Student: The site has a proline, set in a loop between helices, with its ring lying against the binder. The target is a DUF4913 domain-containing protein from Streptomyces, possibly just one domain of it, and we start from a 94-residue minibinder.

Target: MHAATDEEAVRDEETRASLIFPSVEEFVTEYLSAVVHRRTDDGSHVWCPDWWAHAEAVARLTALWRAFEYLSSDPALGMSNWWLHHADPHLAVLLDPHGPFHACGPHHGHQERPPALPVTSAPPGHFDHPAFSLADEDPFRDLPLDLPTS

Starting binder: MSNEERLRALAEEFARRAAEHGFEKTKEYIEEKIEELTLEEMHMVMAKTRNRLREMVESGEYEKYGVSREEMYKIIRAVGRLFVRQMIARINRQ

The two are predicted to dock like this:
Amino acid sequence: MHAATDEEAVRDEETRASLIFPSVEEFVTEYLSAVVHRRTDDGSHVWCPDWWAHAEAVARLTALWRAFEYLSSDPALGMSNWWLHHADPHLAVLLDPHGPFHACGPHHGHQERPPALPVTSAPPGHFDHPAFSLADEDPFRDLPLDLPTS
Amino acid sequence: MSNEERLRALAEEFARRAAEHGFEKTKEYIEEKIEELTLEEMHMVMAKTRNRLREMVESGEYEKYGVSREEMYKIIRAVGRLFVRQMIARINRQ
Repeated sequence: MHAATDEEAVRDEETRASLIFPSVEEFVTEYLSAVVHRRTDDGSHVWCPDWWAHAEAVARLTALWRAFEYLSSDPALGMSNWWLHHADPHLAVLLDPHGPFHACGPHHGHQERPPALPVTSAPPGHFDHPAFSLADEDPFRDLPLDLPTS
Repeated sequence: MSNEERLRALAEEFARRAAEHGFEKTKEYIEEKIEELTLEEMHMVMAKTRNRLREMVESGEYEKYGVSREEMYKIIRAVGRLFVRQMIARINRQ
């Protein structure tokens, strides 16, 4: 490995070594589960013990974990920011009786997930406007003749 | 002395002890000193302590204690885990 690459790899490993929770699984099982207490037996909230089997839950909880690790370094507002802007919105979605865990429960366990959101192809040209894509970075592509630019 | 200055001084002492004596010898001292802190203050001191340890790494100050960079990052993690465990324990007693 080159010296610059070795230095980056060492710093990345050291950063990971300093995380409070080195994985989303440790974050959920050791922190989130310990501090978030909700009624899940009266229809007001729902949770799945196999949260890792739900793609949306994994995505949201991974984002929440990354935010926790970043914001924990801000002694003034980090945790307030984390709760108000990250934890509360994600937990509101995850614990919603109609959300990604809707078929599951803390005692009867993980149930078959509903199917993914169905999609179809948009009609040709529907998204041609440049506001909807960055794929065409050549603004002169549509000109049929010699362009003055290189 | 303001509360902010007191929390900063506490975090500085925790960081110094952890770098100088190692985490295991500092753990009981931290546990004793944080008993009087609120949950918010515990988080503030945790963040300040970990930030101070990171500053020691960036400046090279840790070298005077004979501690490797790798060990410093393990100390930073261990301090964080100790504080979080103590905060969880405090939350669950309420």

How do they meet?

Tutor: That is the target's Pro75, covered by binder helix 3. Binder helix 5 runs along the target from Glu14, past Ile20 and Phe21, to Tyr31 and His37. All structures and outcomes here are computed, not measured. Each variant is compared with the parent, the best binder so far.

Student: What does V84W do to the binder?

Tutor: Computed binding goes down sharply. Val84 nestles against the target's Ile20, Phe21 and Tyr31, and with tryptophan no reliable complex emerges. The indole is probably too large for this hydrophobic spot.

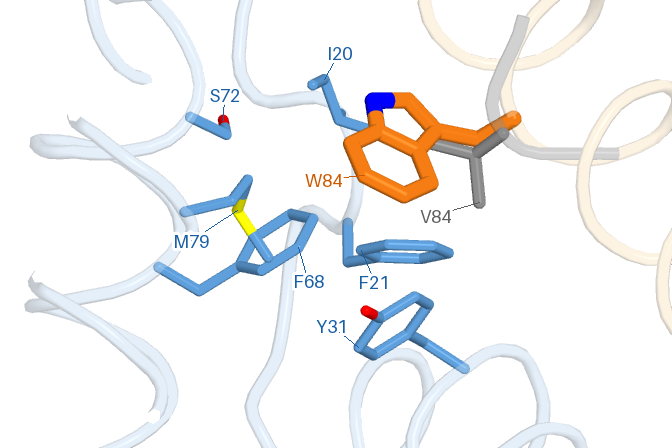
V84W beside the target's Ile20, Phe21 and Tyr31, with the old side chain gray, the new one orange and target residues blue. In every panel, a dashed line is a polar contact in that particular model; the text counts only contacts that most of the models share.

Student: And Y73V/R77D?

Tutor: Predicted affinity decreases greatly, leaving no dependable placement. Tyr73 rested on the target's Glu14 and Ser18, while Arg77 hydrogen-bonded to the backbone of its Arg16, Ala17 and Leu19. Aspartate cannot donate such bonds and valine covers less surface, so either could be responsible.

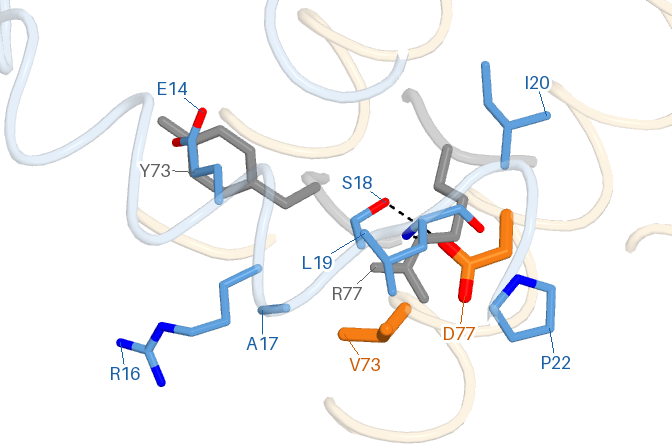
Y73V/R77D near the target's Glu14, Ala17, Ser18 and Leu19.

Student: What about E35D/H43S/R81K?

Tutor: Computed binding holds about level. Lys81 keeps arginine's salt bridge to the target's Glu30, though not its bond to the Ile20 backbone. Ser43 gives up most of histidine's contacts around the target's Pro75, suggesting histidine contributes little. Binder position 35 makes no lasting contact.

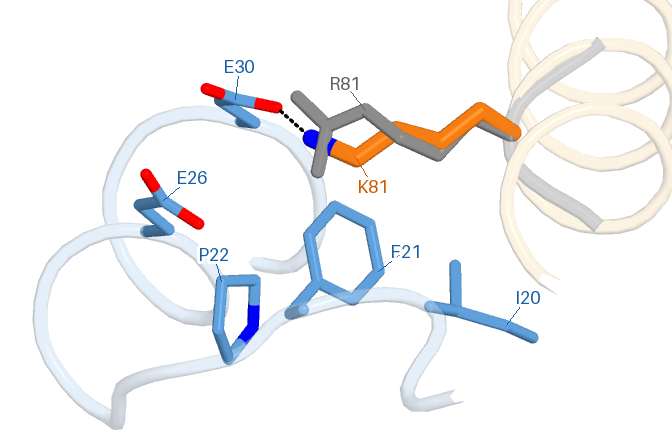
R81K with the target's Ile20, Phe21 and Glu30.

Student: How does M44Q/I76V/R77K fare?

Tutor: Predicted affinity is essentially unchanged. Gln44 still meets the target's Pro75, and Val76 its Ser18. Lys77 lies along the target's Ala17 and Ser18 without arginine's backbone bonds, so those look dispensable when a long, positive side chain remains.

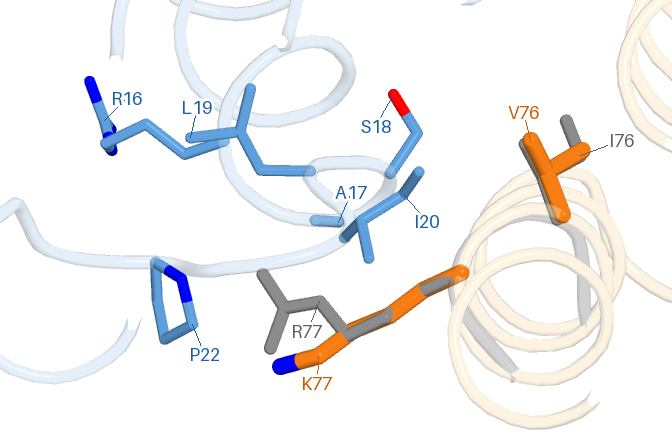
I76V/R77K beside the target's Ala17, Ser18 and Leu19.

Student: Suppose we make M44Q/A47E/N51S.

Tutor: Computed binding goes down steeply, and the complex becomes uncertain. Gln44 was just tolerated, which points to the other swaps. Ala47 sits close against the target's Ser73 and Pro75, where glutamate may not fit, and serine may be too short to keep Asn51's bond to the backbone of target Ser73.

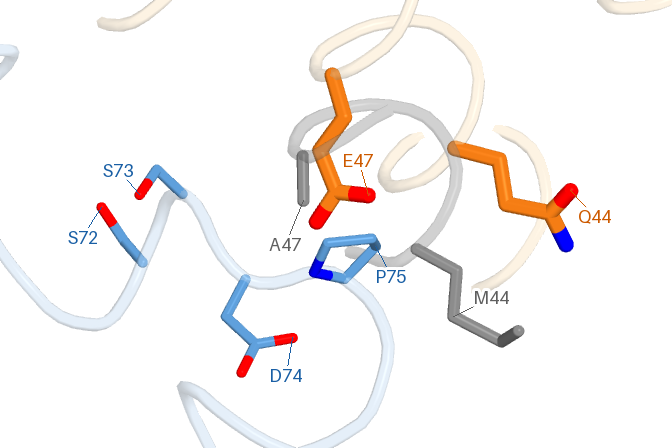
M44Q/A47E by the target's Ser73, Asp74 and Pro75.

Student: What comes of E70K/R77N/V84W?

Tutor: A large decrease in predicted affinity, with no trustworthy structure. V84W did that alone, so we learn little about shortening Arg77 or reversing the charge of Glu70, which only grazes the target's Glu14.

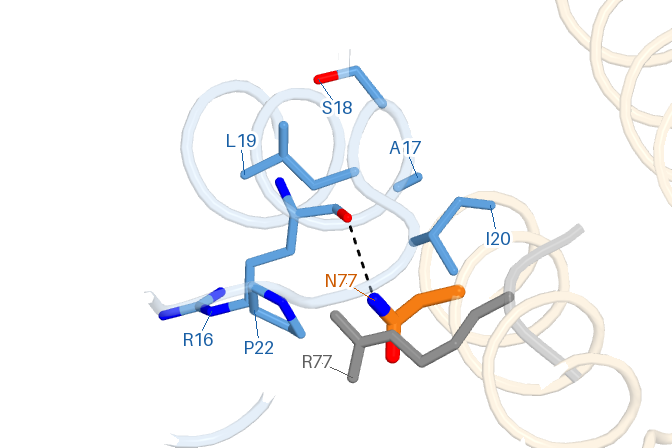
R77N near the target's Arg16, Ala17, Ser18 and Leu19.

Student: And H43W by itself?

Tutor: Computed binding goes up greatly, and this becomes the parent. Like histidine, tryptophan touches the target's Ser72 and Met79 and bonds to its Asp74 backbone, but it also reaches Phe68 and Gly78. The larger ring seems to fill a hydrophobic recess while keeping a hydrogen-bond donor. That apparently outweighs losing its Pro75 contact and binder Arg54's bond to target Ser73.

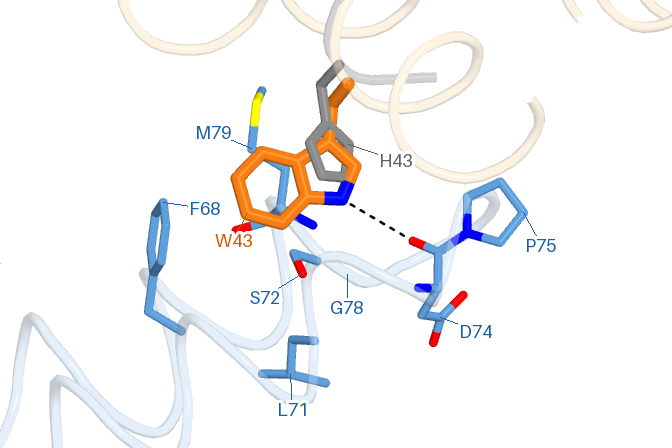
H43W among the target's Phe68, Ser72, Asp74, Gly78 and Met79.

Student: From there, what does W43F/M46Q/K48R do?

Tutor: Predicted affinity decreases sharply. Phe43 no longer reaches the target's Phe68 and has no NH to offer the Asp74 backbone. Gln46 trades methionine's packing on target Ile20 and Ser72 for a backbone bond to Ser72, while Arg48 stays on Pro75. Losing the indole is a likely cause, though it isn't isolated.

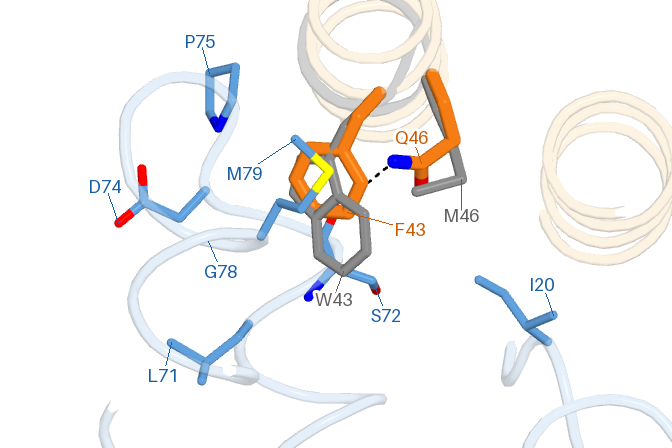
W43F/M46Q with the target's Ile20, Ser72, Asp74 and Met79.

Student: How about M44S/A47S/E58Q?

Tutor: Computed binding hardly moves, so the parent stays. Ser44 still touches the target's Pro75, and Ser47 keeps alanine's contacts while adding a bond to the target's Ser72 backbone. Binder position 58 stays clear of the interface. An extra hydrogen bond need not bring a net gain.

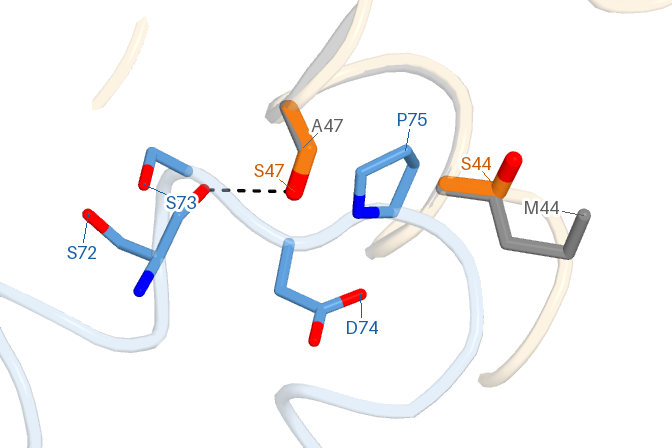
M44S/A47S beside the target's Ser72, Ser73 and Pro75.

Student: What happens with K48A/R50E/N92E?

Tutor: Predicted affinity decreases heavily, and the binder finds no convincing position. Lys48 lay on the target's Pro75, Arg50 bonded to its Ser18 backbone, and Asn92 to its Ala34 backbone and His37. Glutamates cannot donate to backbone carbonyls, and the added negative charge may repel this acidic target, but the effects can't be separated.

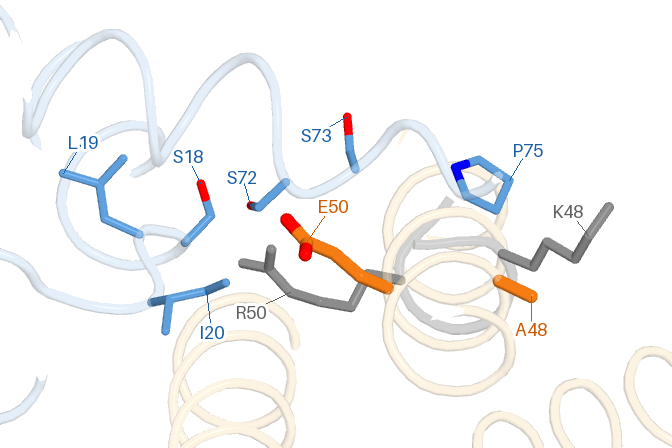
K48A/R50E near the target's Ser18, Ile20 and Pro75.

Student: And Y73F/Q86R?

Tutor: Computed binding goes up, and both swaps pass into the parent. Tyr73 was touching only the target's Glu14, whereas Phe73 covers Ser18 too, perhaps settling closer without the hydroxyl. Arg86 makes no steady contact, though its charge could help from a distance, so the credit is unresolved.

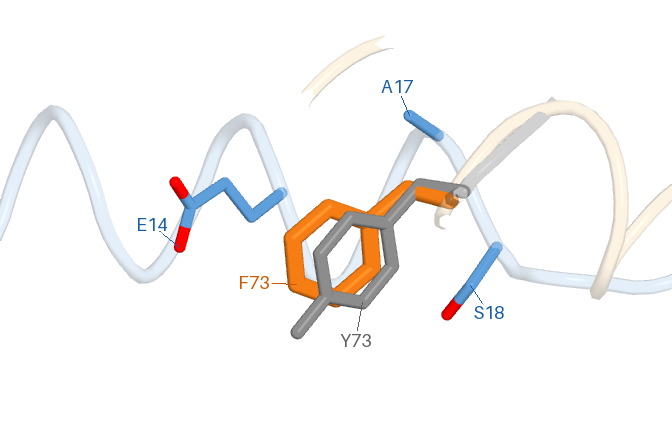
Y73F against the target's Glu14, Ala17 and Ser18.

Student: Where does M44L/R69Y/V84S lead?

Tutor: To a large decrease in predicted affinity. Leu44 keeps the contact with the target's Pro75, but Tyr69 loses arginine's salt bridge to Glu14. Ser84 loses the target's Ile20 and puts a hydroxyl against its Phe21 and Tyr31. Either the missing charge pair or the poorer hydrophobic fit could explain it.

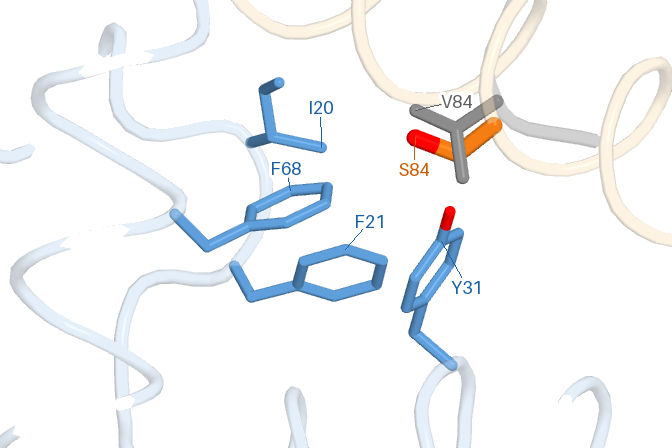
V84S beside the target's Ile20, Phe21 and Tyr31.

Student: What about M44W/A47S/S68P?

Tutor: Predicted affinity increases, and all three are carried forward. Trp44 replaces methionine on the target's Pro75, which binder Trp43 now touches too, and aromatic rings stack well on proline. Ser47 again bonds to the target's Ser72 backbone. Pro68, away from the interface, might stiffen a binder loop. Since Ser47 appeared earlier in a neutral variant, the other two are likelier contributors, but neither is tested alone.

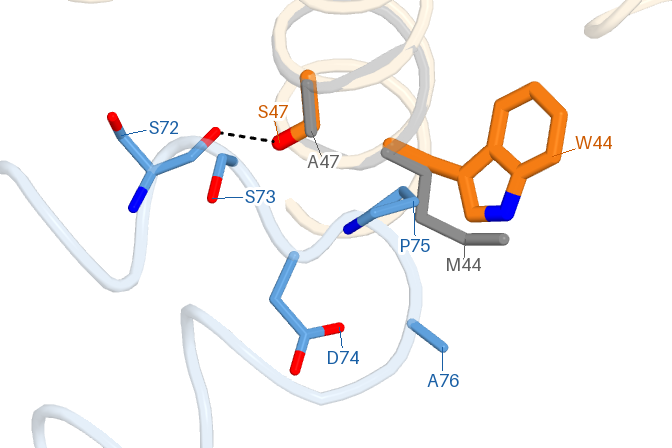
M44W/A47S around the target's Ser72, Ser73 and Pro75.

Student: How does L39P/S47F/R77L turn out?

Tutor: Computed binding goes down a long way, with no credible complex. Proline could disturb binder helix 3, and phenylalanine probably crowds the target's Ser73 and Pro75, where serine fitted. Leucine also replaces Arg77, which in this parent lies across the target's Ala17, Ser18, Leu19 and Pro22.

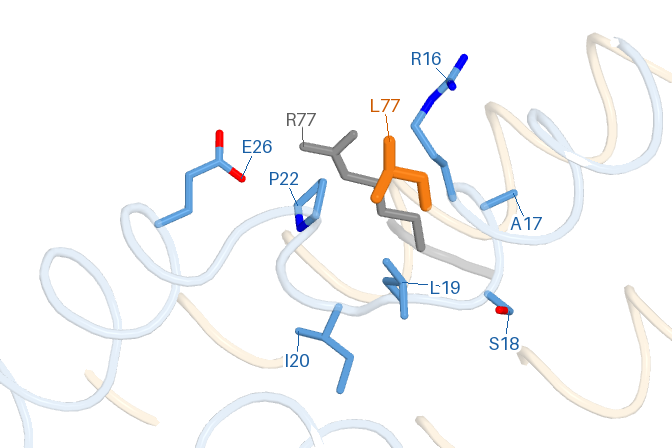
R77L near the target's Ala17, Ser18, Leu19 and Pro22.

Student: And L39V?

Tutor: Predicted affinity stays much the same, so leucine remains. Leu39 only brushes the target's Met79, and valine's firmer contact there makes no evident difference.

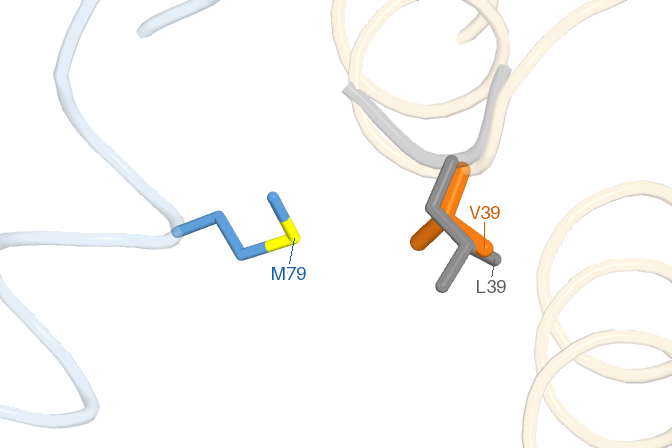
L39V next to the target's Met79.

Student: What does L39F/K74V give?

Tutor: Computed binding goes down. Phe39 merely skims the target's Met79, as leucine did, and Val74 drops lysine's faint contact with its Ala17. Farther off, binder Asn92 loses its bonds to the target's Ala34 and His37. The local contacts don't really explain the decline.

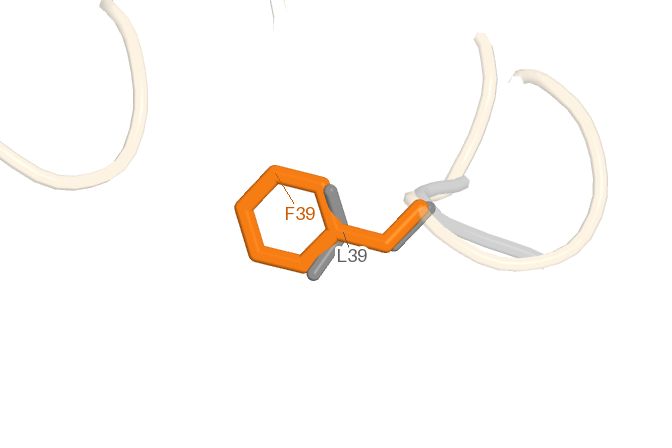
L39F, with no target residue close enough to be drawn.

Student: And R77L alone?

Tutor: Predicted affinity decreases greatly. Arginine spanned the target's Ala17 to Pro22, while leucine scarcely reaches Ala17 and Leu19, and binder Arg50 loses its bond to target Ser72. Since lysine was tolerated earlier, length and positive charge probably matter here. This swap could also account for the L39P/S47F/R77L result by itself.

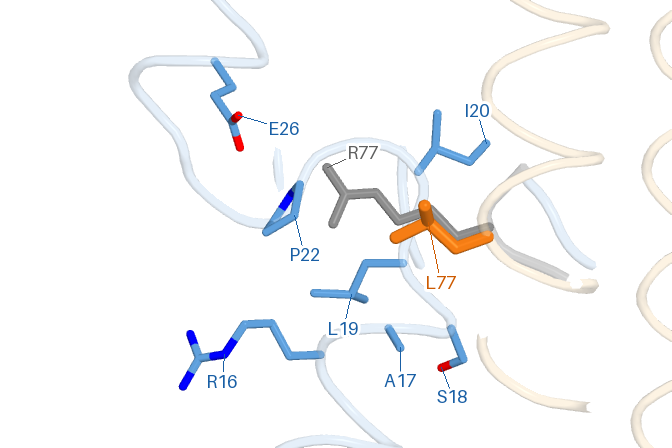
R77L alongside the target's Ala17, Leu19 and Pro22.

Student: Which design comes out best overall?

Tutor: The one carrying H43W/M44W/A47S/S68P/Y73F/Q86R. Its predicted affinity is far above the start's, and its interface is modelled with confidence.

Final binder: MSNEERLRALAEEFARRAAEHGFEKTKEYIEEKIEELTLEEMWWVMSKTRNRLREMVESGEYEKYGVPREEMFKIIRAVGRLFVRRMIARINRQ

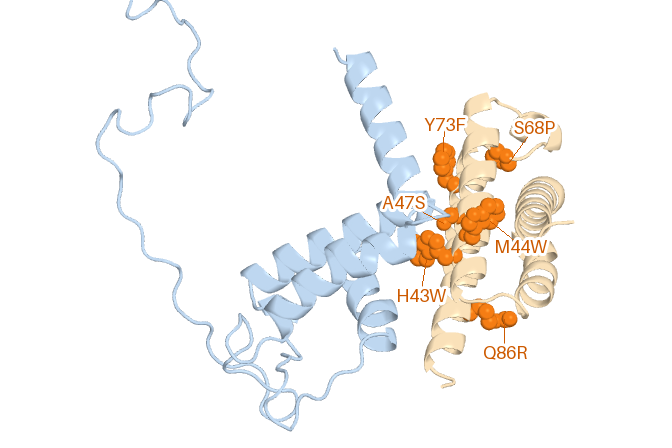
The whole final complex, with the target pale blue, the binder pale orange and side chains that differ from the start as orange spheres.

Student: So what does this target want from a binder?

Tutor: On binder helix 3, the predictions most clearly favor Trp43, reaching the target's Phe68 and Met79 and bonding to its Asp74 backbone. Position 44 accepts varied side chains over the target's Pro75, with tryptophan in the best design. Position 47 appears to need a small residue, alanine or serine, with donors such as Arg50 and Asn51 nearby for the target's backbone.

On helix 5, they favor a long, positive side chain at 77 and a compact hydrophobic one at 84, against the target's Ile20, Phe21 and Tyr31. The best design also has Arg69 and Arg81 paired with the target's Glu14 and Glu30, Phe73 over its Ser18, and Asn92 bonded to its His37.

They argue directly against tryptophan at 84 and leucine at 77. With less certainty, because those swaps came in groups, they suggest avoiding bulk at 47, serine at 84, and acidic residues at 47, 50, 77 or 92.